# Reading the interface between a minibinder and ribosomal protein L29

The surface covered by the binder is a long, largely helical face where nonpolar side chains lie among charged ones. It belongs to 50S ribosomal protein L29 from a marine sediment metagenome, and the sequence here may represent one domain.

Target sequence: MSDEKAEYIDETPVKGKGKPSTLLDMLQVELRSRMTIALDFKEKIDTAKTDVKKKYFRKKLLKNNLDAAKILTAIENITQQKAQVFENEHAPKEKAD

Starting minibinder, 88 residues forming two helices: DEEEEIEEDIIDDFIEWMEFLKVLLELIGELIEELQEENEETGDKELLDEIKEAYKEISKKAKKMIEKLKKKLYKMAKKKEKKKKKKK

Predicted complex (target, then binder):
Amino acid sequence: MSDEKAEYIDETPVKGKGKPSTLLDMLQVELRSRMTIALDFKEKIDTAKTDVKKKYFRKKLLKNNLDAAKILTAIENITQQKAQVFENEHAPKEKAD
Amino acid sequence: DEEEEIEEDIIDDFIEWMEFLKVLLELIGELIEELQEENEETGDKELLDEIKEAYKEISKKAKKMIEKLKKKLYKMAKKKEKKKKKKK
């Protein structure tokens, strides 16, 4: 008996209520994907048998890591914006002067 | 307090993000070393320059995030000192 299923059913994200930011969640998933892609491109560089393939995968790794840094910047901005809104709504009435 | 807990979560996020930047930079730094060894006579200098610029750009972002983290940690230390003084 007891407490089960209801707390661990994966339906919560599907409800899309947006307690967590949907954009933030999507960016975090993409960031983690880009990290996996970076490691994959590195392995392809290390095992490439021609200079043409090495150059191709080096350019892919470079672009991927630049994009990942931009994604991280977006995540940082969204996270800081949410933290500032929360602080304003729940801040005690202290003078900061 | 709730405010203190939120700030600690933000610090944990910064640490995770810095670890991601470290990996990105390590991979690109390895490319720079490889291309410098290969490009002395027959390499692709244009690609090497592109990779160096990307390394510089990502390094700059990491430096900015470190400065933001230092400022947040300093603010947290100051708040804890004020709370201790009010208690006494």

Every structure and binding verdict here comes from computation, not experiment. In each round, a script makes substitutions in the parent, the best design so far, and the variant is compared with that parent.

## Round 1: I6E and L27Q

With I6E and L27Q, the binder is predicted to bind far worse. In its first helix, Ile6 rests against target Phe86, and Leu27 against target Ala38, Leu39, Lys42 and Leu61. The variant has no reliable placement on the target. Making both nonpolar contacts polar may be the cause, but their effects cannot be separated.

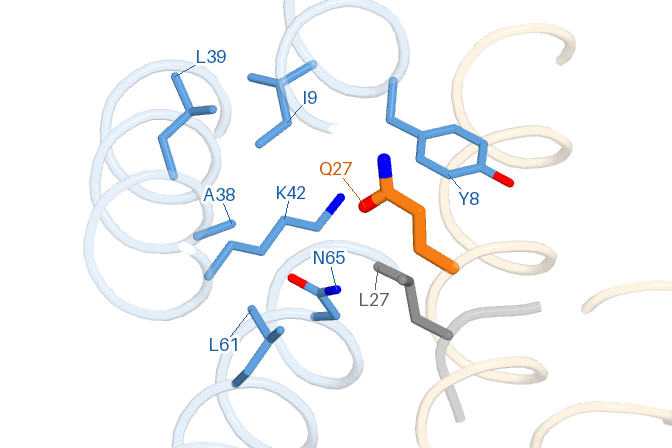
L27Q near target Ala38, Leu39, Lys42 and Leu61, with the old side chain gray, the new one orange and target residues blue. Here and below, any dashes link polar atoms that lie close in one sampled model; a bond that most other predictions lack is treated as absent in the text.

## Round 2: L31E and E38Y

The pair L31E and E38Y is strongly disfavored by the calculation. Binder Leu31 lies against target Arg58 and Leu61, while binder Glu38 forms a salt bridge with that arginine. No dependable complex emerges. Plausibly, glutamate suits the nonpolar contact poorly, and tyrosine cannot replace the charge pairing.

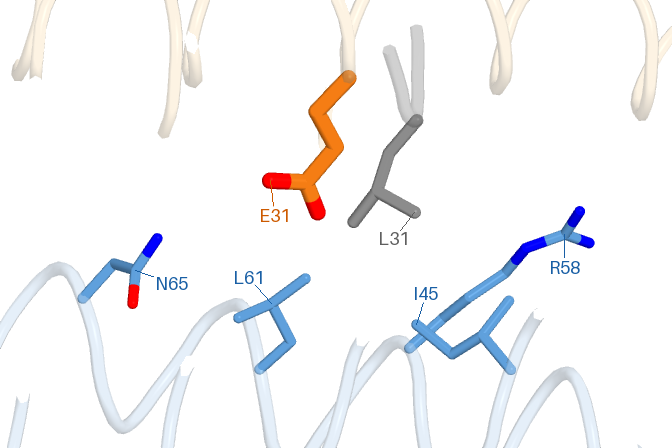
L31E overlaid on the parent's pose, near target Ile45, Arg58, Leu61 and Asn65.

## Round 3: W17V and L24I

Together, W17V and L24I are predicted to bind better. Binder Trp17 spans target Leu72, Ile75, Glu76 and Thr79, whereas valine keeps just the two hydrophobic partners. Binder Ile24 retains the leucine's contacts with target Met35, Asn65 and Ala68, but loses a backbone hydrogen bond to Asn65.

Elsewhere, some packing is lost, while binder Glu3 and Glu7 reach target Phe86, and Glu3 also meets target His90. Less bulk may let the helix settle differently, though neither substitution can be credited alone. This variant becomes the parent.

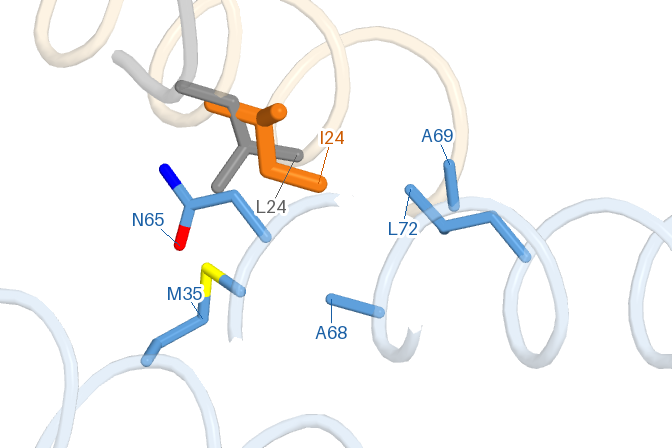
L24I among target Met35, Asn65, Ala68, Ala69 and Leu72.

## Round 4: E3Q and L21K

Introducing E3Q and L21K gives a design predicted to bind much worse. Binder Gln3 keeps the contact with target His90 but loses Phe86. Binder Lys21 still touches target Leu72, as the leucine does, and adds a salt bridge to target Glu76. However, binder Val17 leaves target Leu72 and Ile75, and binder Asp13 loses its hydrogen bond to target Gln28. The new charge pair apparently cannot repay these losses.

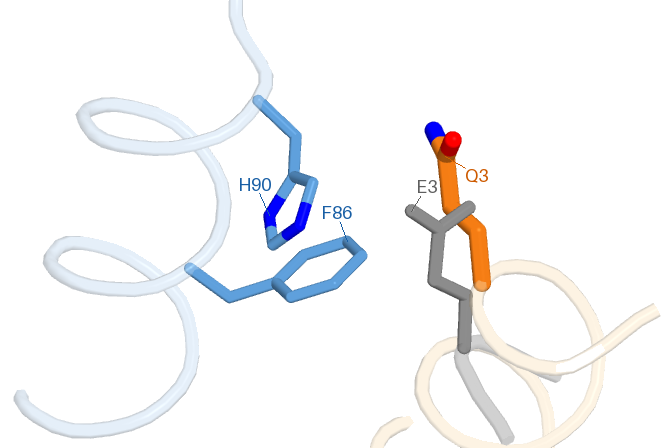
E3Q beside target Phe86 and His90.

## Round 5: E16R and E30K

The charge reversals E16R and E30K are heavily disfavored by the calculation. Binder Glu16 pairs with target Arg32, and binder Glu30 with target Lys42. Both salt bridges vanish: Arg16 now sits near a like charge, and Lys30 keeps only its packing. Poorer charge complementarity is the likely explanation.

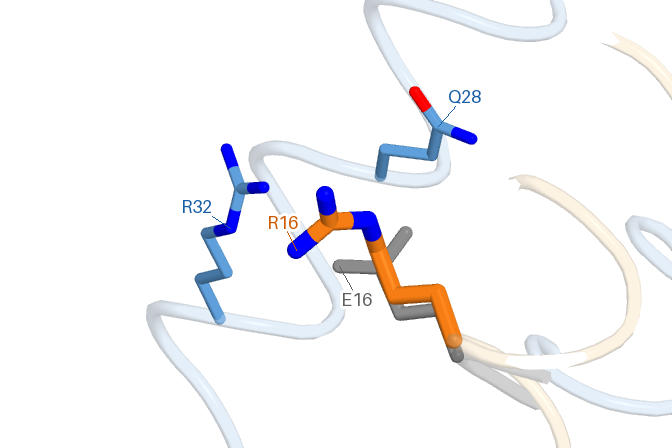
E16R near target Gln28 and Arg32.

## Round 6: I24K and M65R

Predicted binding is far worse with I24K and M65R. Binder Ile24 nestles against target Met35, Asn65 and Ala68, and Met65, in the binder's second helix, against target Thr73 and Glu76. The variant finds no trustworthy position. Charged groups may be costly to bury at these sites, even with an acid nearby.

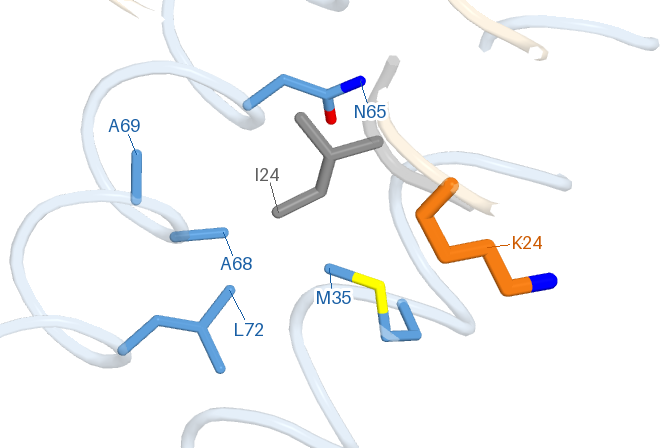
I24K overlaid on the parent's pose, near target Met35, Asn65, Ala68 and Leu72.

## Round 7: E50I and M65F

Combining E50I with M65F is predicted to make binding much worse. Binder Glu50 touches target Leu62, seemingly a reasonable neighbor for isoleucine, yet the complex becomes too uncertain to read. A rigid ring at binder position 65 may fit beside target Thr73 and Glu76 less easily than flexible methionine.

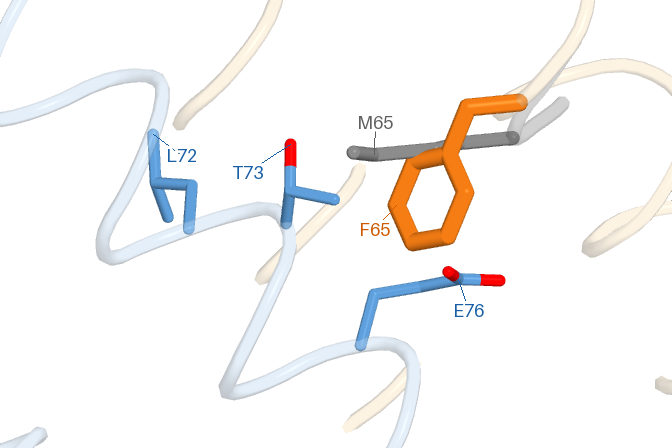
M65F overlaid on the parent's pose, near target Leu72, Thr73 and Glu76.

## Round 8: I6E and M65F

The calculation strongly disfavors I6E with M65F. These replace the binder side chains that meet target Phe86 and target Thr73 and Glu76, respectively, and no credible placement results. Each substitution has already appeared in a disfavored pair, so either or both could be responsible.

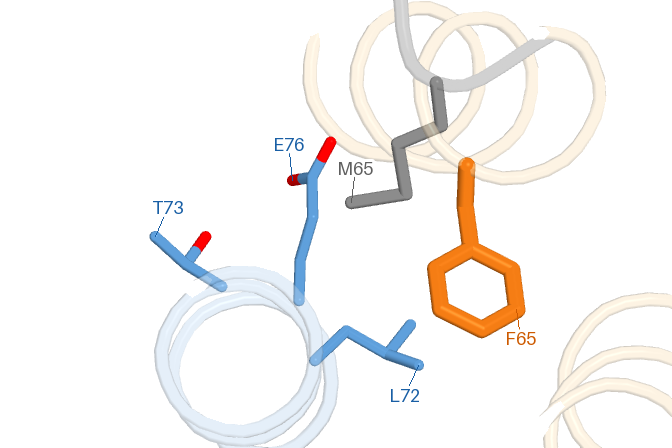
M65F with target Leu72, Thr73 and Glu76.

## Round 9: E3Y and I24H

A binder carrying E3Y and I24H is predicted to bind far worse. Binder Glu3 contacts target Phe86 and His90, and binder Ile24 occupies the patch around target Met35. The variant's arrangement is unreliable. Histidine may be too polar for that patch, or tyrosine may disturb the helix tip.

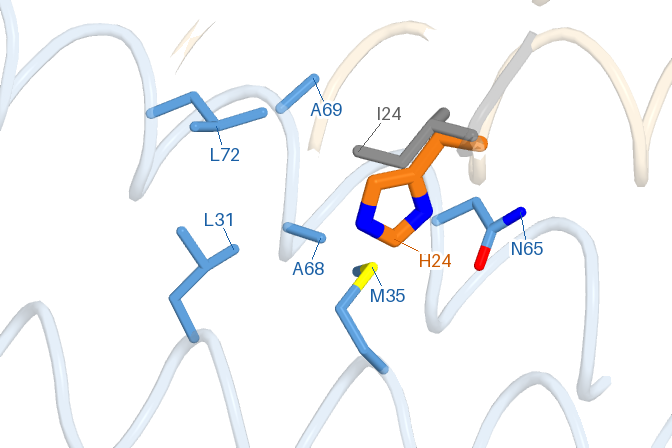
I24H overlaid on the parent's pose, near target Leu31, Met35, Asn65, Ala68 and Leu72.

## Round 10: D13A and I51L

D13A with I51L is disfavored by the calculation. Binder Asp13 hydrogen-bonds to target Gln28 and touches target Thr79, whereas alanine only grazes them. Binder Leu51 preserves the isoleucine's contact with target Leu62. The missing hydrogen bond is a plausible cause, although other contacts also rearrange, with binder Glu7 leaving target Phe86.

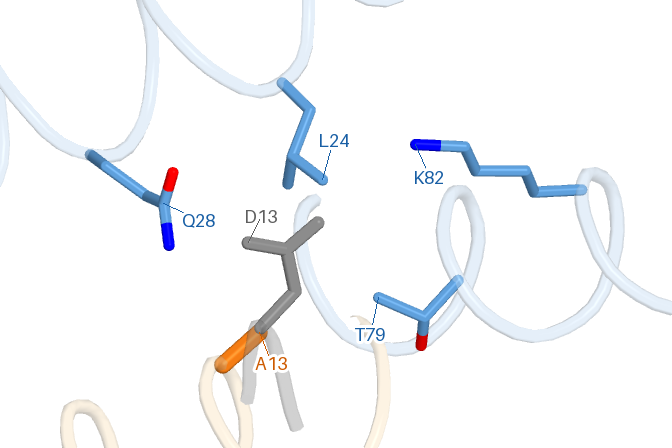
D13A near target Leu24, Gln28, Thr79 and Lys82.

## Round 11: F20N and I24Y

With F20N and I24Y, the design is predicted to bind better. Binder Phe20 lies against target Leu31, Arg32, Met35 and Leu72, while asparagine instead hydrogen-bonds to target Gln28 and Arg32. Binder Tyr24 keeps target Met35, gives up Asn65 and Ala68, and picks up Leu31.

The whole binder shifts. Its Ile10 gains target Val85 and its Asp13 gains target Leu24 and Lys82, while its Glu3 and Ile6 leave target Phe86. The substitutions may cooperate, with tyrosine taking over part of the phenylalanine's nonpolar patch and asparagine satisfying the polar edge. This variant is the new parent.

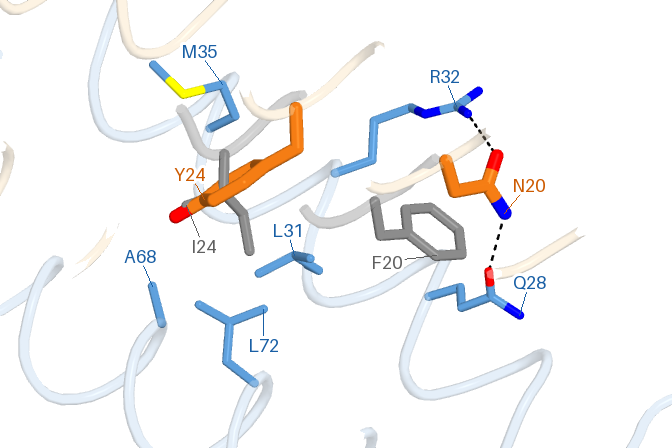
I24Y and F20N, with the old binder overlaid on the new pose, near target Gln28, Leu31, Arg32 and Met35.

## Round 12: M65D and K72P

M65D plus K72P is predicted to bind much worse. Binder Met65 now contacts target Leu72, Ile75 and Glu76, and binder Lys72 touches target Ala83. No convincing complex forms in the model. Aspartate would bring negative charge to a nonpolar patch beside an acid, and proline tends to break helices, so either could explain the outcome.

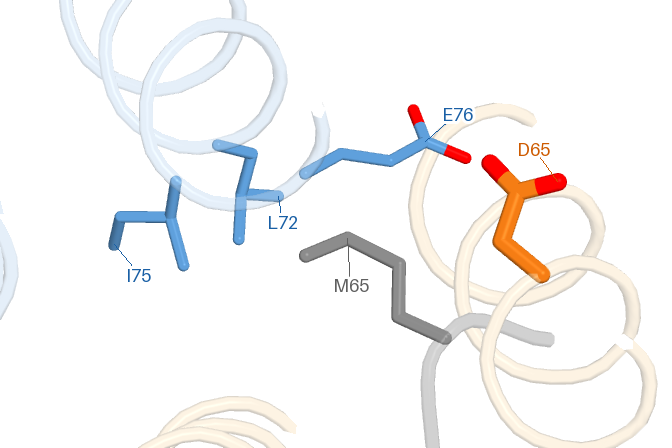
M65D overlaid on the parent's pose, near target Leu72, Ile75 and Glu76.

## Round 13: K64R and K86A

K64R and K86A leave predicted binding about the same. Neither position in the binder's second helix has a lasting target contact, before or after, which probably explains the tolerance. The parent is retained.

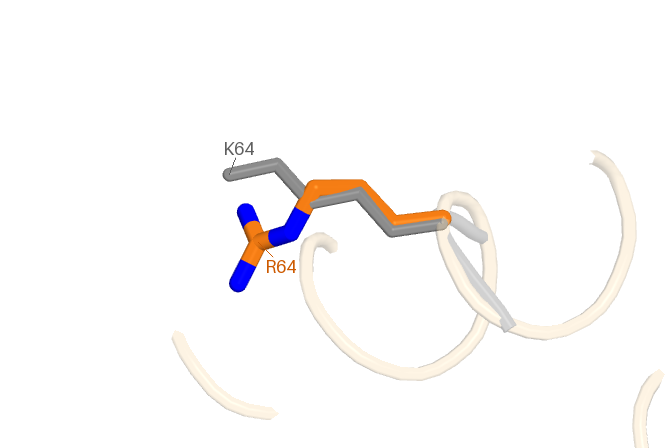
K64R, with no target residue close enough to be drawn.

## Round 14: I11F and L27K

The calculation is essentially indifferent to I11F with L27K. Binder Ile11 only brushes target Phe86, and phenylalanine makes no stable contact. Binder Lys27 touches target Met35 just as the leucine does, presumably through its hydrocarbon stem, though a few contacts elsewhere disappear. Position 27 has fewer partners than in round 1, which may be why it accepts a charge. Neither substitution is kept.

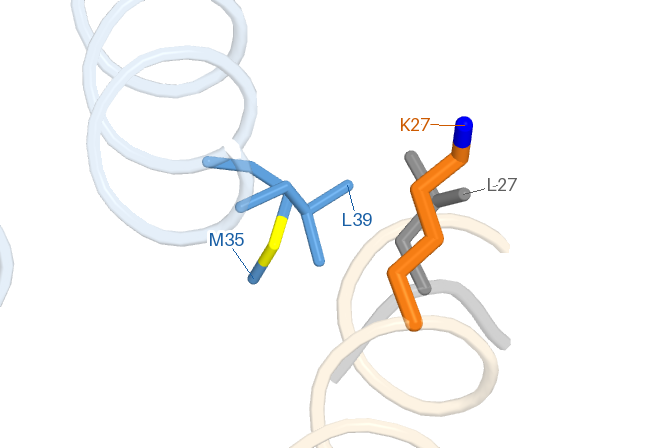
L27K beside target Met35 and Leu39.

## Round 15: M65F and M76A

The variant with M65F and M76A is strongly disfavored by the calculation, and its placement is unresolved. Binder Met65 fits against target Leu72, Ile75 and Glu76, and binder Met76 against target Phe86. Phenylalanine may crowd the first site, while alanine is probably too short to reach the second.

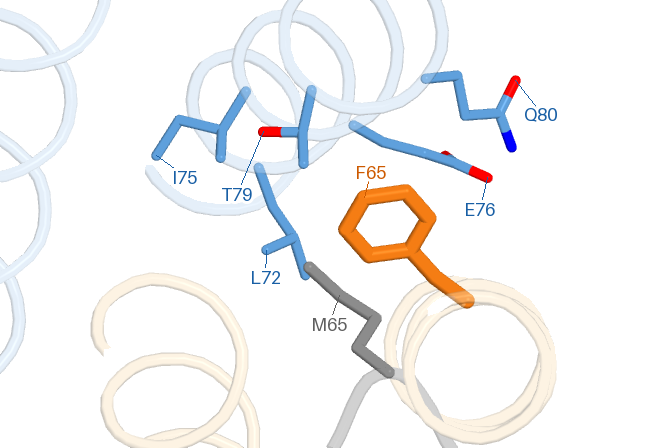
M65F near target Leu72, Ile75, Glu76, Thr79 and Gln80.

## Round 16: L31D and E34Q

After L31D and E34Q, predicted binding is far worse. Binder Leu31 sits against target Met35, Leu39 and Lys42, while binder Glu34 hardly reaches that lysine. The variant cannot be placed reliably. Losing the leucine is the likelier cause, consistent with round 2, although neither round changes it alone.

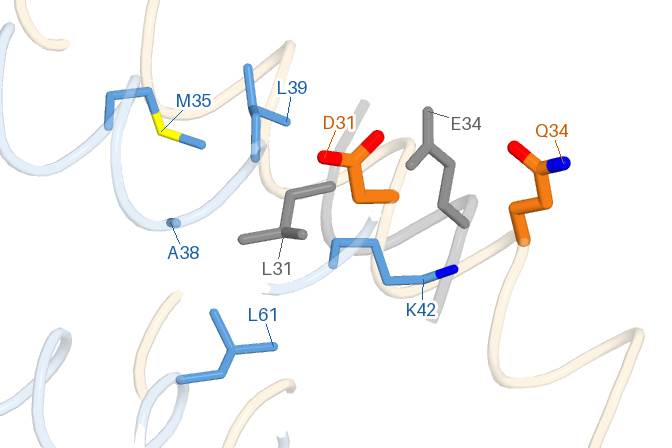
L31D and E34Q overlaid on the parent's pose, near target Met35, Ala38, Leu39, Lys42 and Leu61.

## Round 17: K61H and K72H

With K61H and K72H, the binder is predicted to bind about as well as the parent. Binder His61 keeps the lysine's contact with target Leu72, adds Thr73, and exchanges a salt bridge to Glu76 for a hydrogen bond. Binder His72 still touches target Ala83. These appear to be even trades, and the parent stays.

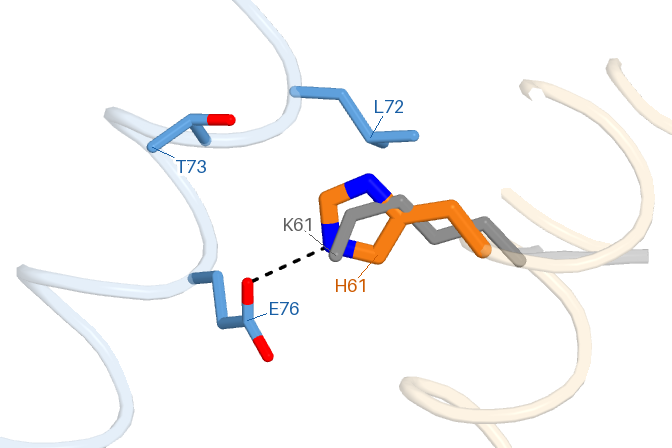
K61H beside target Leu72, Thr73 and Glu76.

## The resulting design

The best design overall is the one from round 11, carrying W17V, F20N and L24Y relative to the start. It is predicted to bind far better than the starting binder, with a confidently modelled interface.

Final sequence: DEEEEIEEDIIDDFIEVMENLKVYLELIGELIEELQEENEETGDKELLDEIKEAYKEISKKAKKMIEKLKKKLYKMAKKKEKKKKKKK

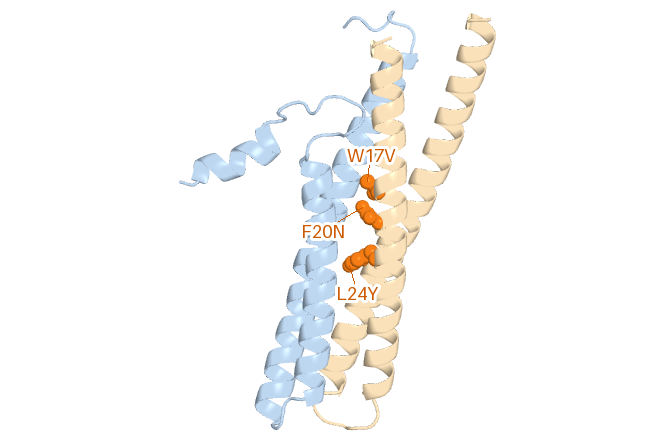
The final complex, with the target pale blue, the binder pale orange and side chains that differ from the start as orange spheres.

## What this target wants from a binder

The predictions favor nonpolar contacts along both binder helices. In the first, Tyr24 and Leu31 cover the region around target Met35, compact Val17 meets target Leu24 and Ile75, and Ile10 reaches target Val85 and Phe86. In the second, flexible Met65 lies against target Leu72 and Ile75, and Met76 against target Phe86.

They also favor matched polar partners: binder Asn20 with target Gln28 and Arg32, binder Asp13 with target Lys19 and Lys82, and binder Glu38 with target Lys42 and Arg58. Binder position 61 accepts lysine or histidine facing target Glu76.

The calculations argue against acids at binder position 31, lysine or histidine at 24, charged or aromatic replacements for Met65, proline within a helix, and reversing acids that face basic target residues. Binder positions 11, 64 and 86 appear tolerant, as does 27 in the final pose. Because every substitution is tested in a pair, these preferences remain inferences about individual positions.